Design review of a nanobody against the At2g42465 MATH domain

The target is the MATH domain of the Arabidopsis thaliana MATH domain and coiled-coil domain-containing protein At2g42465.

Target sequence: RKALTLTVTNFSQKSSPINSPPFPSGGCNWYIKFYPKGSADDNYLSLFLSPDDPKSLGLNWKRRANFYFVLLNQSGKELHRTPEIGDQWFCDDSLSWGFPQTLPRKKLLDKIFLDNDRFNIEIYI

Starting nanobody (VHH): QLQLVESGGGLVQAGGSMRLSCAASRNVVGYIVGWHRQAPGKQRELVAKIYYLAVSQADSVKGRFTISRDNTKNTVYLQMNSLKVEDTAVYYCAARDRDTGETYWGQGTQVTVSS

Folding the sequences together gives this model.
Amino acid sequence: RKALTLTVTNFSQKSSPINSPPFPSGGCNWYIKFYPKGSADDNYLSLFLSPDDPKSLGLNWKRRANFYFVLLNQSGKELHRTPEIGDQWFCDDSLSWGFPQTLPRKKLLDKIFLDNDRFNIEIYI
Amino acid sequence: QLQLVESGGGLVQAGGSMRLSCAASRNVVGYIVGWHRQAPGKQRELVAKIYYLAVSQADSVKGRFTISRDNTKNTVYLQMNSLKVEDTAVYYCAARDRDTGETYWGQGTQVTVSS
Repeated sequence: RKALTLTVTNFSQKSSPINSPPFPSGGCNWYIKFYPKGSADDNYLSLFLSPDDPKSLGLNWKRRANFYFVLLNQSGKELHRTPEIGDQWFCDDSLSWGFPQTLPRKKLLDKIFLDNDRFNIEIYI
Repeated sequence: QLQLVESGGGLVQAGGSMRLSCAASRNVVGYIVGWHRQAPGKQRELVAKIYYLAVSQADSVKGRFTISRDNTKNTVYLQMNSLKVEDTAVYYCAARDRDTGETYWGQGTQVTVSS
């Protein structure tokens, strides 16, 4: 089920990570962290899911989520989709799960240029 | 039975880089494969793990360590950059079967970071 749509504007000018607003799912709040120039390899886009405010979840907290991302242009055409990976556990030593390499940055720039330098990121949980 | 063999450890100066390799005896794409480390007098801690194309990393190594895999070689890597003396530990590769919960461990490789 779609939990959030994050719209990225002026994408060609973004270099720093972008956090989504927090959104609820499964009894806690989450956020997406989007790396326009990758978390490890500058040539790729990276997408991560994290619990929002893990300190509020108590000591020895654990949360479970099965999620995937879909990247779409402004008209709703799918540009990229990450695989489903099954339930993954989030806890103090695994604060985020995500995909360090999704779509190459250059290919996304080519695909969104005609769509006013904008695209949408959807997360399904 | 799945076998894991670590390599690439050794002595490195602080600020340096090192890449660890975990060679698996067969395909581990369906396993959660991780690197753990144990410093003298401390508990073993998770450093990073990879499942299919997804990763998770400990906060203490974010921005410095990168886990990756090469499925053509059945190998998972830990690239360690900007090494600090506190990264000194024995590094272990582990693979967990998602279906059975069985965990397989390598022998470990020593990483020593000198000032």

The site combines target strand residues Phe48, Gln88, Trp97, Gly98 and Phe99 with loop residues including Pro83, Ile85 to Asp87, Asp93 to Ser96, and Pro100. Numbering is sequential along each chain, not an antibody scheme. All structures and outcomes here are computed, not measured. Each mutant makes swaps in the incumbent, the best nanobody so far.

1. K49H+Y52F+A58L alters CDR2, where Lys49 hydrogen-bonds to target Ser94 and lies against Trp97, while Tyr52 and Ala58 graze target Ile85 and Asp93, respectively. The mutant ranks worse. No reliable pose emerges; histidine may be too short to replace lysine, but that swap is not isolated.

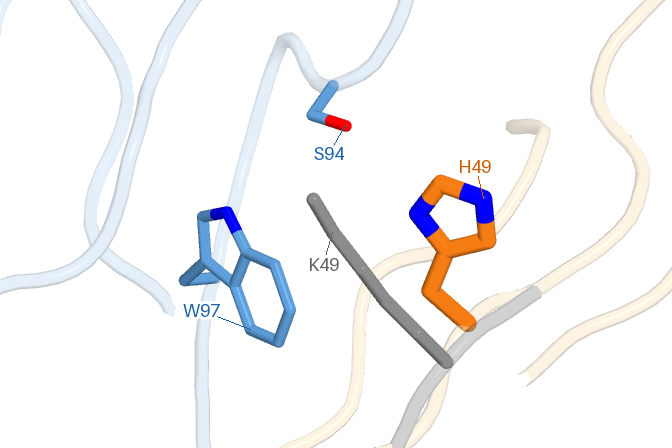
K49H is shown with the old side chain in gray, the new in orange, and target Ser94 and Trp97 in blue. The close-ups each come from a single predicted structure, whose polar contacts are dashed; the description keeps to bonds found in a majority of the models.

2. V55F+S56F+A58K changes Ala58 and two other CDR2 residues. Val55 touches target Phe48 and Pro100 and pairs backbones with Gly98; Ser56 hydrogen-bonds to the target Ser96 backbone and meets Trp97. The modelled interaction gets weaker. Placement is uncertain, perhaps because two added rings crowd the closely paired chains.

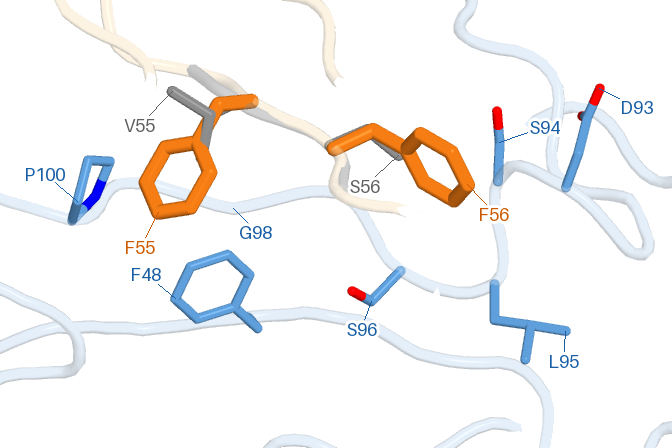
V55F+S56F is overlaid on the earlier pose, near target Phe48, Ser96, Gly98 and Pro100.

3. Y52V replaces a CDR2 tyrosine that only brushes target Ile85. It outperforms in silico and becomes the incumbent. Valine touches Ile85 just as lightly, so contacts do not explain the gain.

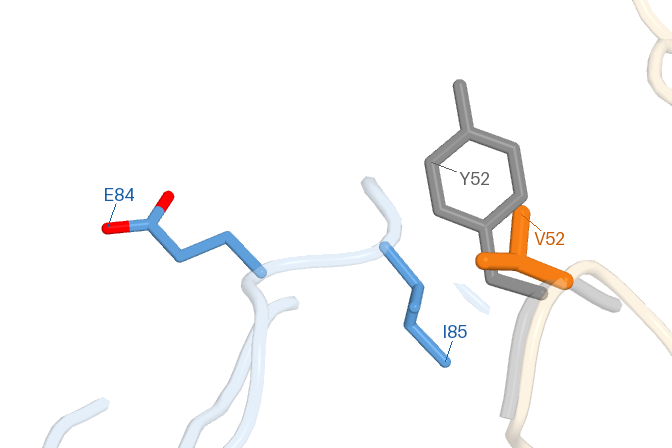
Y52V appears beside target Glu84 and Ile85.

4. Q57S shortens a CDR2 residue with no lasting target contact. The mutant is expected to be a weaker binder. Serine also makes none, but binder Arg98 loses its hydrogen bond to the target Asp87 backbone, suggesting an indirect effect.

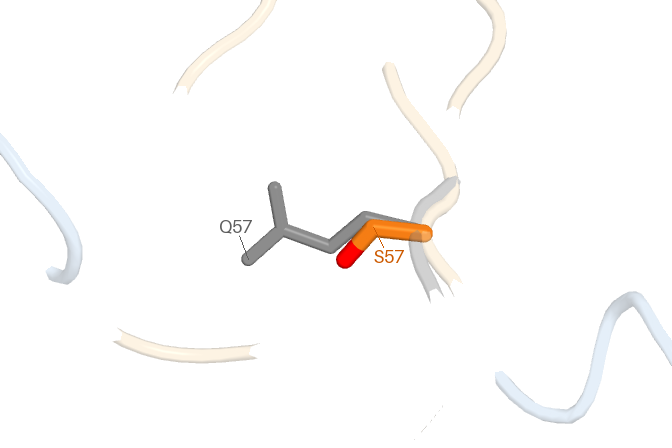
Q57S is shown with no target residue nearby.

5. Q57S+D97N+D99A repeats that swap and neutralizes two CDR3 aspartates; none of these residues steadily touches the target. The mutant ranks better, and all three swaps carry forward. The new residues stay out of steady contact, but binder Val52 settles against target Ile85, and framework Lys62 regains its starting hydrogen bond to target Ser96. Less negative charge may suit a site containing Asp87 and Asp93.

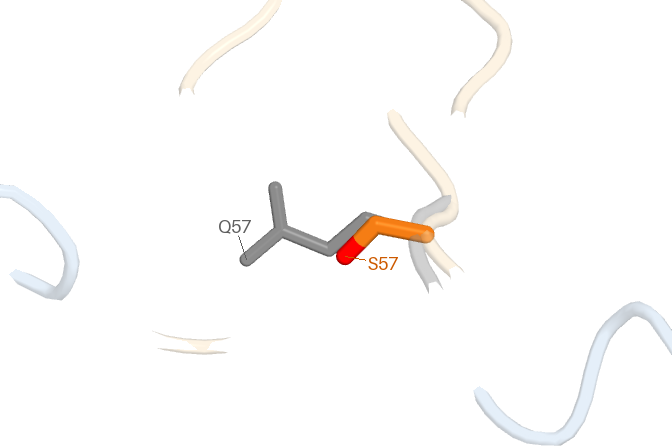
Q57S appears without any target residue in drawing range.

6. L53I+V55Y+S56A changes Leu53, which rests on target Pro83 and Phe99, along with the backbone-bonding Val55 and Ser56. The modelled interaction gets much weaker. There is no dependable pose; tyrosine's bulk and the missing serine hydroxyl are both plausible causes.

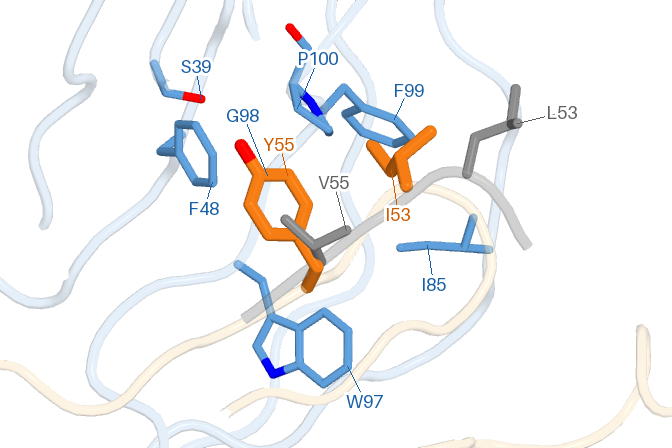
V55Y+L53I is overlaid on the earlier pose, near target Phe48, Trp97, Phe99 and Pro100.

7. V28T+Y31F+R98K alters two CDR1 residues without steady contacts and CDR3 Arg98, which hydrogen-bonds to the backbone of target Ile85 and Asp87. Expected to be a stronger binder, this mutant becomes the incumbent. Lys98 keeps only the Asp87 bond, and binder Ala54 recovers its packing against target Ile85. Lysine's amine apparently suffices as a donor, though no single swap can be credited.

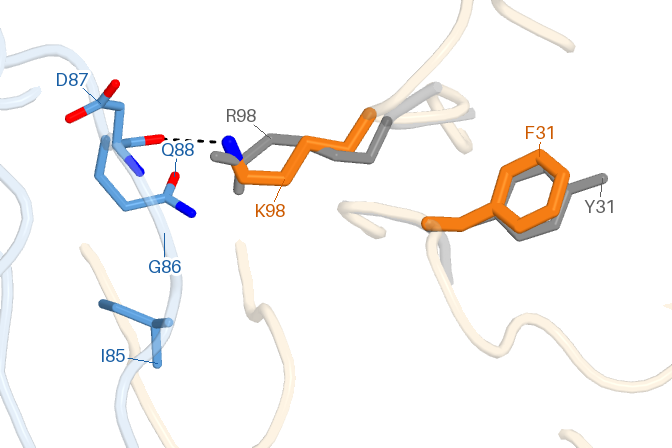
R98K+Y31F is shown with target Ile85, Gly86, Asp87 and Gln88.

8. V55W enlarges the valine lying against target Phe48 and Pro100. It ranks far worse. The complex cannot be placed confidently; the indole probably does not fit while the backbone pairs with target Gly98.

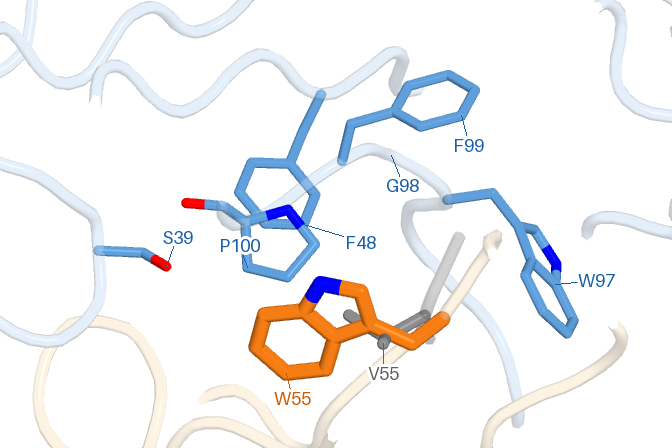
V55W appears with target Phe48, Gly98 and Pro100.

9. V52K+K98R+E102Q replaces Val52, now lightly touching target Pro83 and Ile85; Lys98, bonded to target Asp87; and CDR3 Glu102, which lacks steady contacts. The mutant underperforms in silico. Lys52 and Gln102 hold no contact, and Arg98 merely skims target Ile85 through Gln88. The lost hydrogen bond may contribute, although arginine makes it in earlier designs.

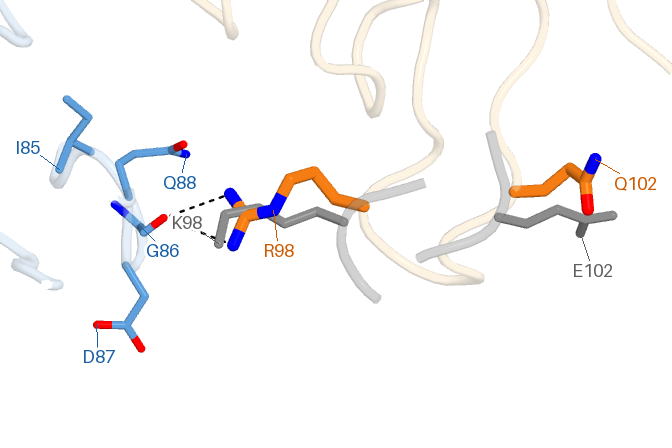
K98R+E102Q is shown with target Ile85 through Gln88.

10. Y51Q+L53Y+K98F changes CDR2 Tyr51, which lies against target Ile85 and Trp97, plus Leu53 on target Pro83 and Phe99 and Lys98 at target Asp87. It is expected to be a much weaker binder. No trustworthy pose results. Losing the ring at 51, crowding 53 or removing the donor at 98 could each matter.

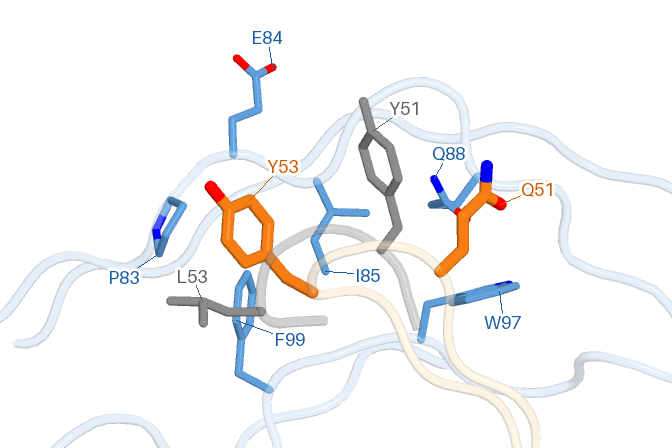
L53Y+Y51Q appears with target Pro83, Ile85, Trp97 and Phe99.

11. V52W puts a large ring where valine grazes target Pro83 and Ile85. The mutant ranks worse. Trp52 does pack against target Pro83, so contacts alone do not explain this. Together with Y52V, it suggests that large aromatics suit this edge position poorly.

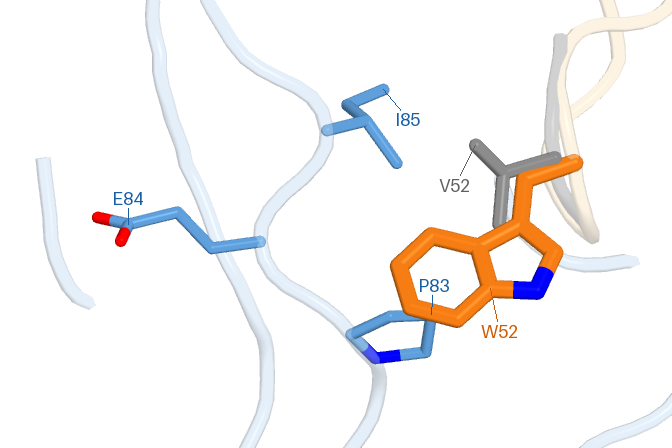
V52W is shown beside target Pro83, Glu84 and Ile85.

12. Y51G+L53I+V55L removes the ring on target Ile85 and Trp97 and reshapes the aliphatic residues touching target Pro83, Phe99, Phe48 and Pro100. It underperforms by a wide margin in silico. The pose is unresolved. Glycine likely sacrifices packing and loosens CDR2, though the milder swaps may also cost something.

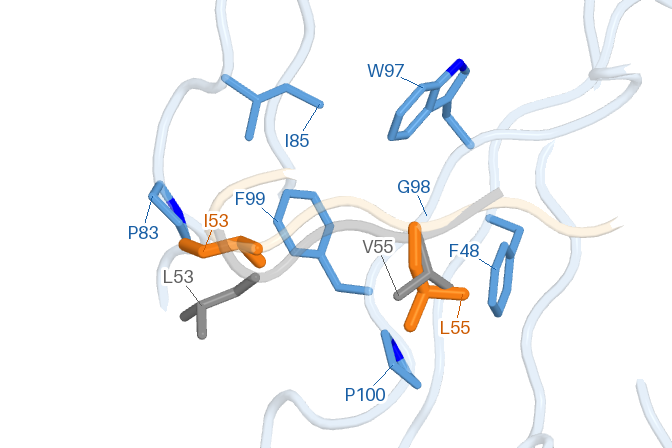
V55L+L53I is overlaid on the earlier pose, near target Phe48, Pro83, Phe99 and Pro100.

13. V55N puts an amide of similar size in place of the valine on target Phe48 and Pro100. The modelled interaction gets far weaker. No convincing pose forms. Burying a polar group here is probably costly; with V55W, this suggests that both size and hydrophobicity matter.

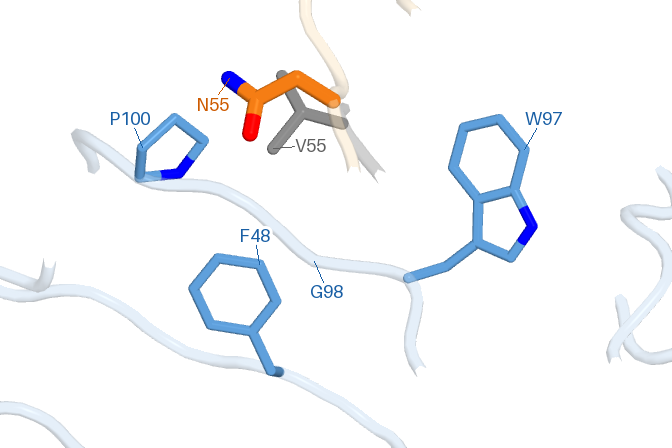
V55N is overlaid on the earlier pose, near target Phe48, Gly98 and Pro100.

14. I32L moves the branch of a CDR1 side chain that brushes target Gln88 and Trp97. The result is expected to be a weaker binder. Leu32 packs against Trp97, but framework Leu46 loses its packing on target Asp93, and Lys62 its bond to target Ser96. The local gain may shift the nanobody away from that loop.

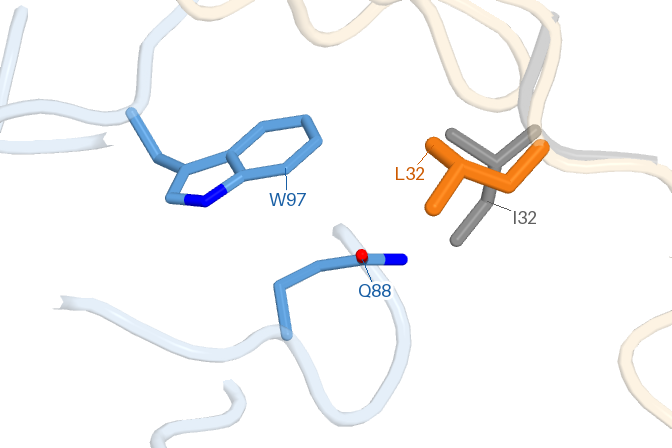
I32L appears beside target Gln88 and Trp97.

15. Y51R+L53I+S56M changes two residues touching target Trp97, and the leucine on target Pro83 and Phe99. The mutant ranks much worse. Its contacts cannot be assigned; plausibly arginine's charge suits the nonpolar patch poorly, and methionine lacks serine's hydroxyl for bonding to target Ser96.

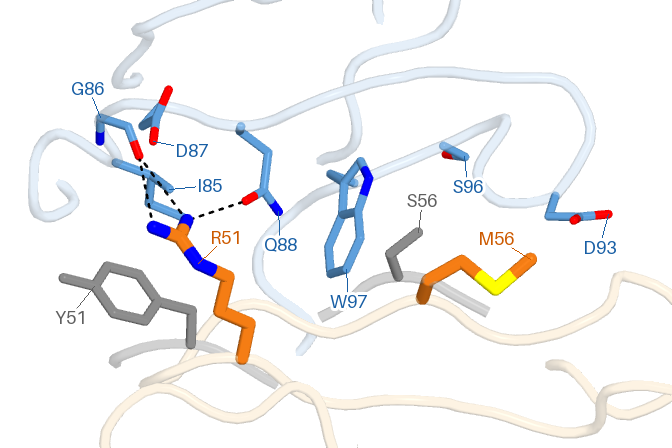
Y51R+S56M is shown with target Ile85, Ser96 and Trp97.

16. V52W+A54R+A58E replaces Ala54, nestled among target Ile85, Trp97 and Phe99, and the lightly contacting Val52 and Ala58. In silico, it underperforms heavily. No pose is reliable. The drop exceeds that for V52W alone, so arginine may overfill the hollow, or glutamate may repel target Asp93.

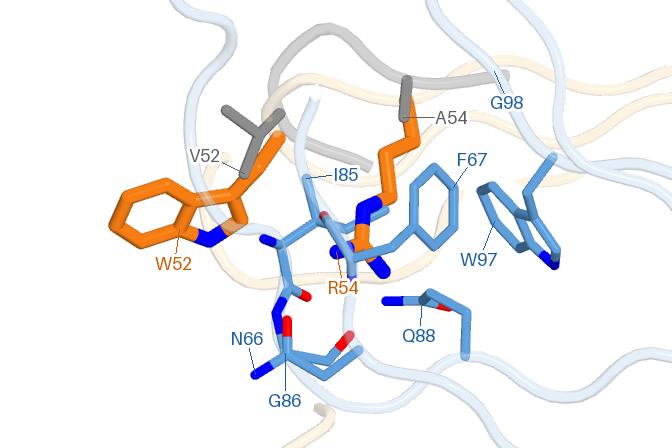
A54R+V52W is overlaid on the earlier pose, near target Ile85, Trp97 and Gly98.

17. Y51M+A54W+S56A alters three residues that lean on target Trp97. A far weaker binder is expected. The placement is again doubtful; tryptophan in an alanine-sized space is a likely cause, confounded by the lost ring and hydroxyl.

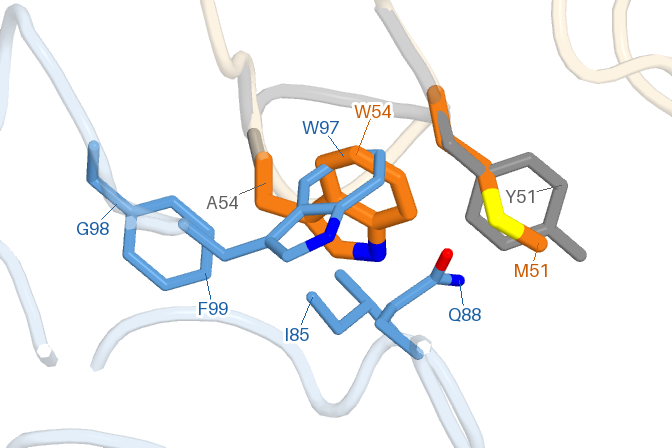
A54W+Y51M is overlaid on the earlier pose, near target Ile85, Trp97 and Phe99.

18. I32Y+Y51N+A54S enlarges the residue grazing target Gln88 and Trp97 and makes two partners of target Ile85 and Trp97 more polar. The modelled interaction gets much weaker. No clear pose remains, possibly because these polar groups cover the hydrophobic surface poorly or Tyr32 crowds it.

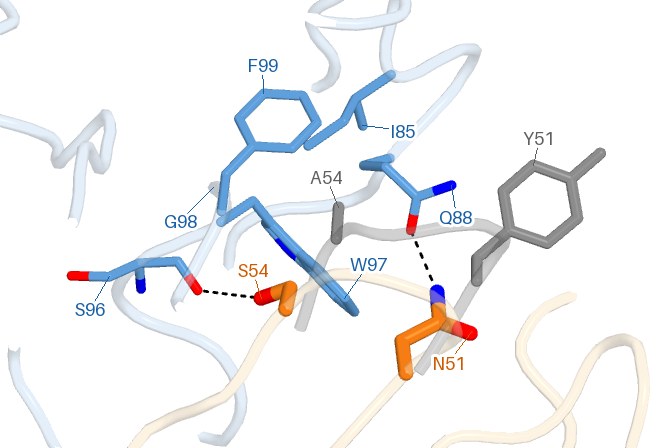
A54S+Y51N appears with target Ile85, Trp97 and Phe99.

The best design overall is mutant 7, carrying V28T+Y31F+Y52V+Q57S+D97N+R98K+D99A. It ranks far better than the start, and its interface is confidently predicted.

Final sequence: QLQLVESGGGLVQAGGSMRLSCAASRNTVGFIVGWHRQAPGKQRELVAKIYVLAVSSADSVKGRFTISRDNTKNTVYLQMNSLKVEDTAVYYCAARNKATGETYWGQGTQVTVSS

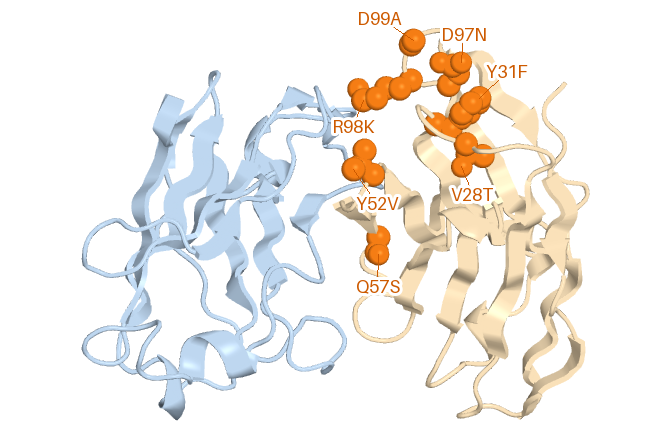
The final complex shows the target in pale blue, the binder in pale orange and the changed side chains as orange spheres.

The predictions favor a CDR2 that pairs with the backbone of target Gly98 and covers the surrounding hydrophobic surface. The clearest preference is for compact, nonpolar Val55 against target Phe48 and Pro100. Combined swaps suggest keeping aromatic Tyr51, aliphatic Leu53 and tiny Ala54 over target Pro83, Ile85, Trp97 and Phe99. Around that core, binder Lys49, Ser56, Lys62 and Lys98 supply hydrogen bonds to target loop residues Ser94, Ser96 and Asp87, while binder Leu46 rests against target Asp93.

The predicted gains come from the binder's periphery: valine at 52, and grouped swaps that include a less acidic CDR3 and lysine at 98. The predictions disfavor bulky or polar residues at 55, large aromatics at 52, leucine at 32 and, less certainly, enlarging Ala54 or replacing Tyr51 or Ser56.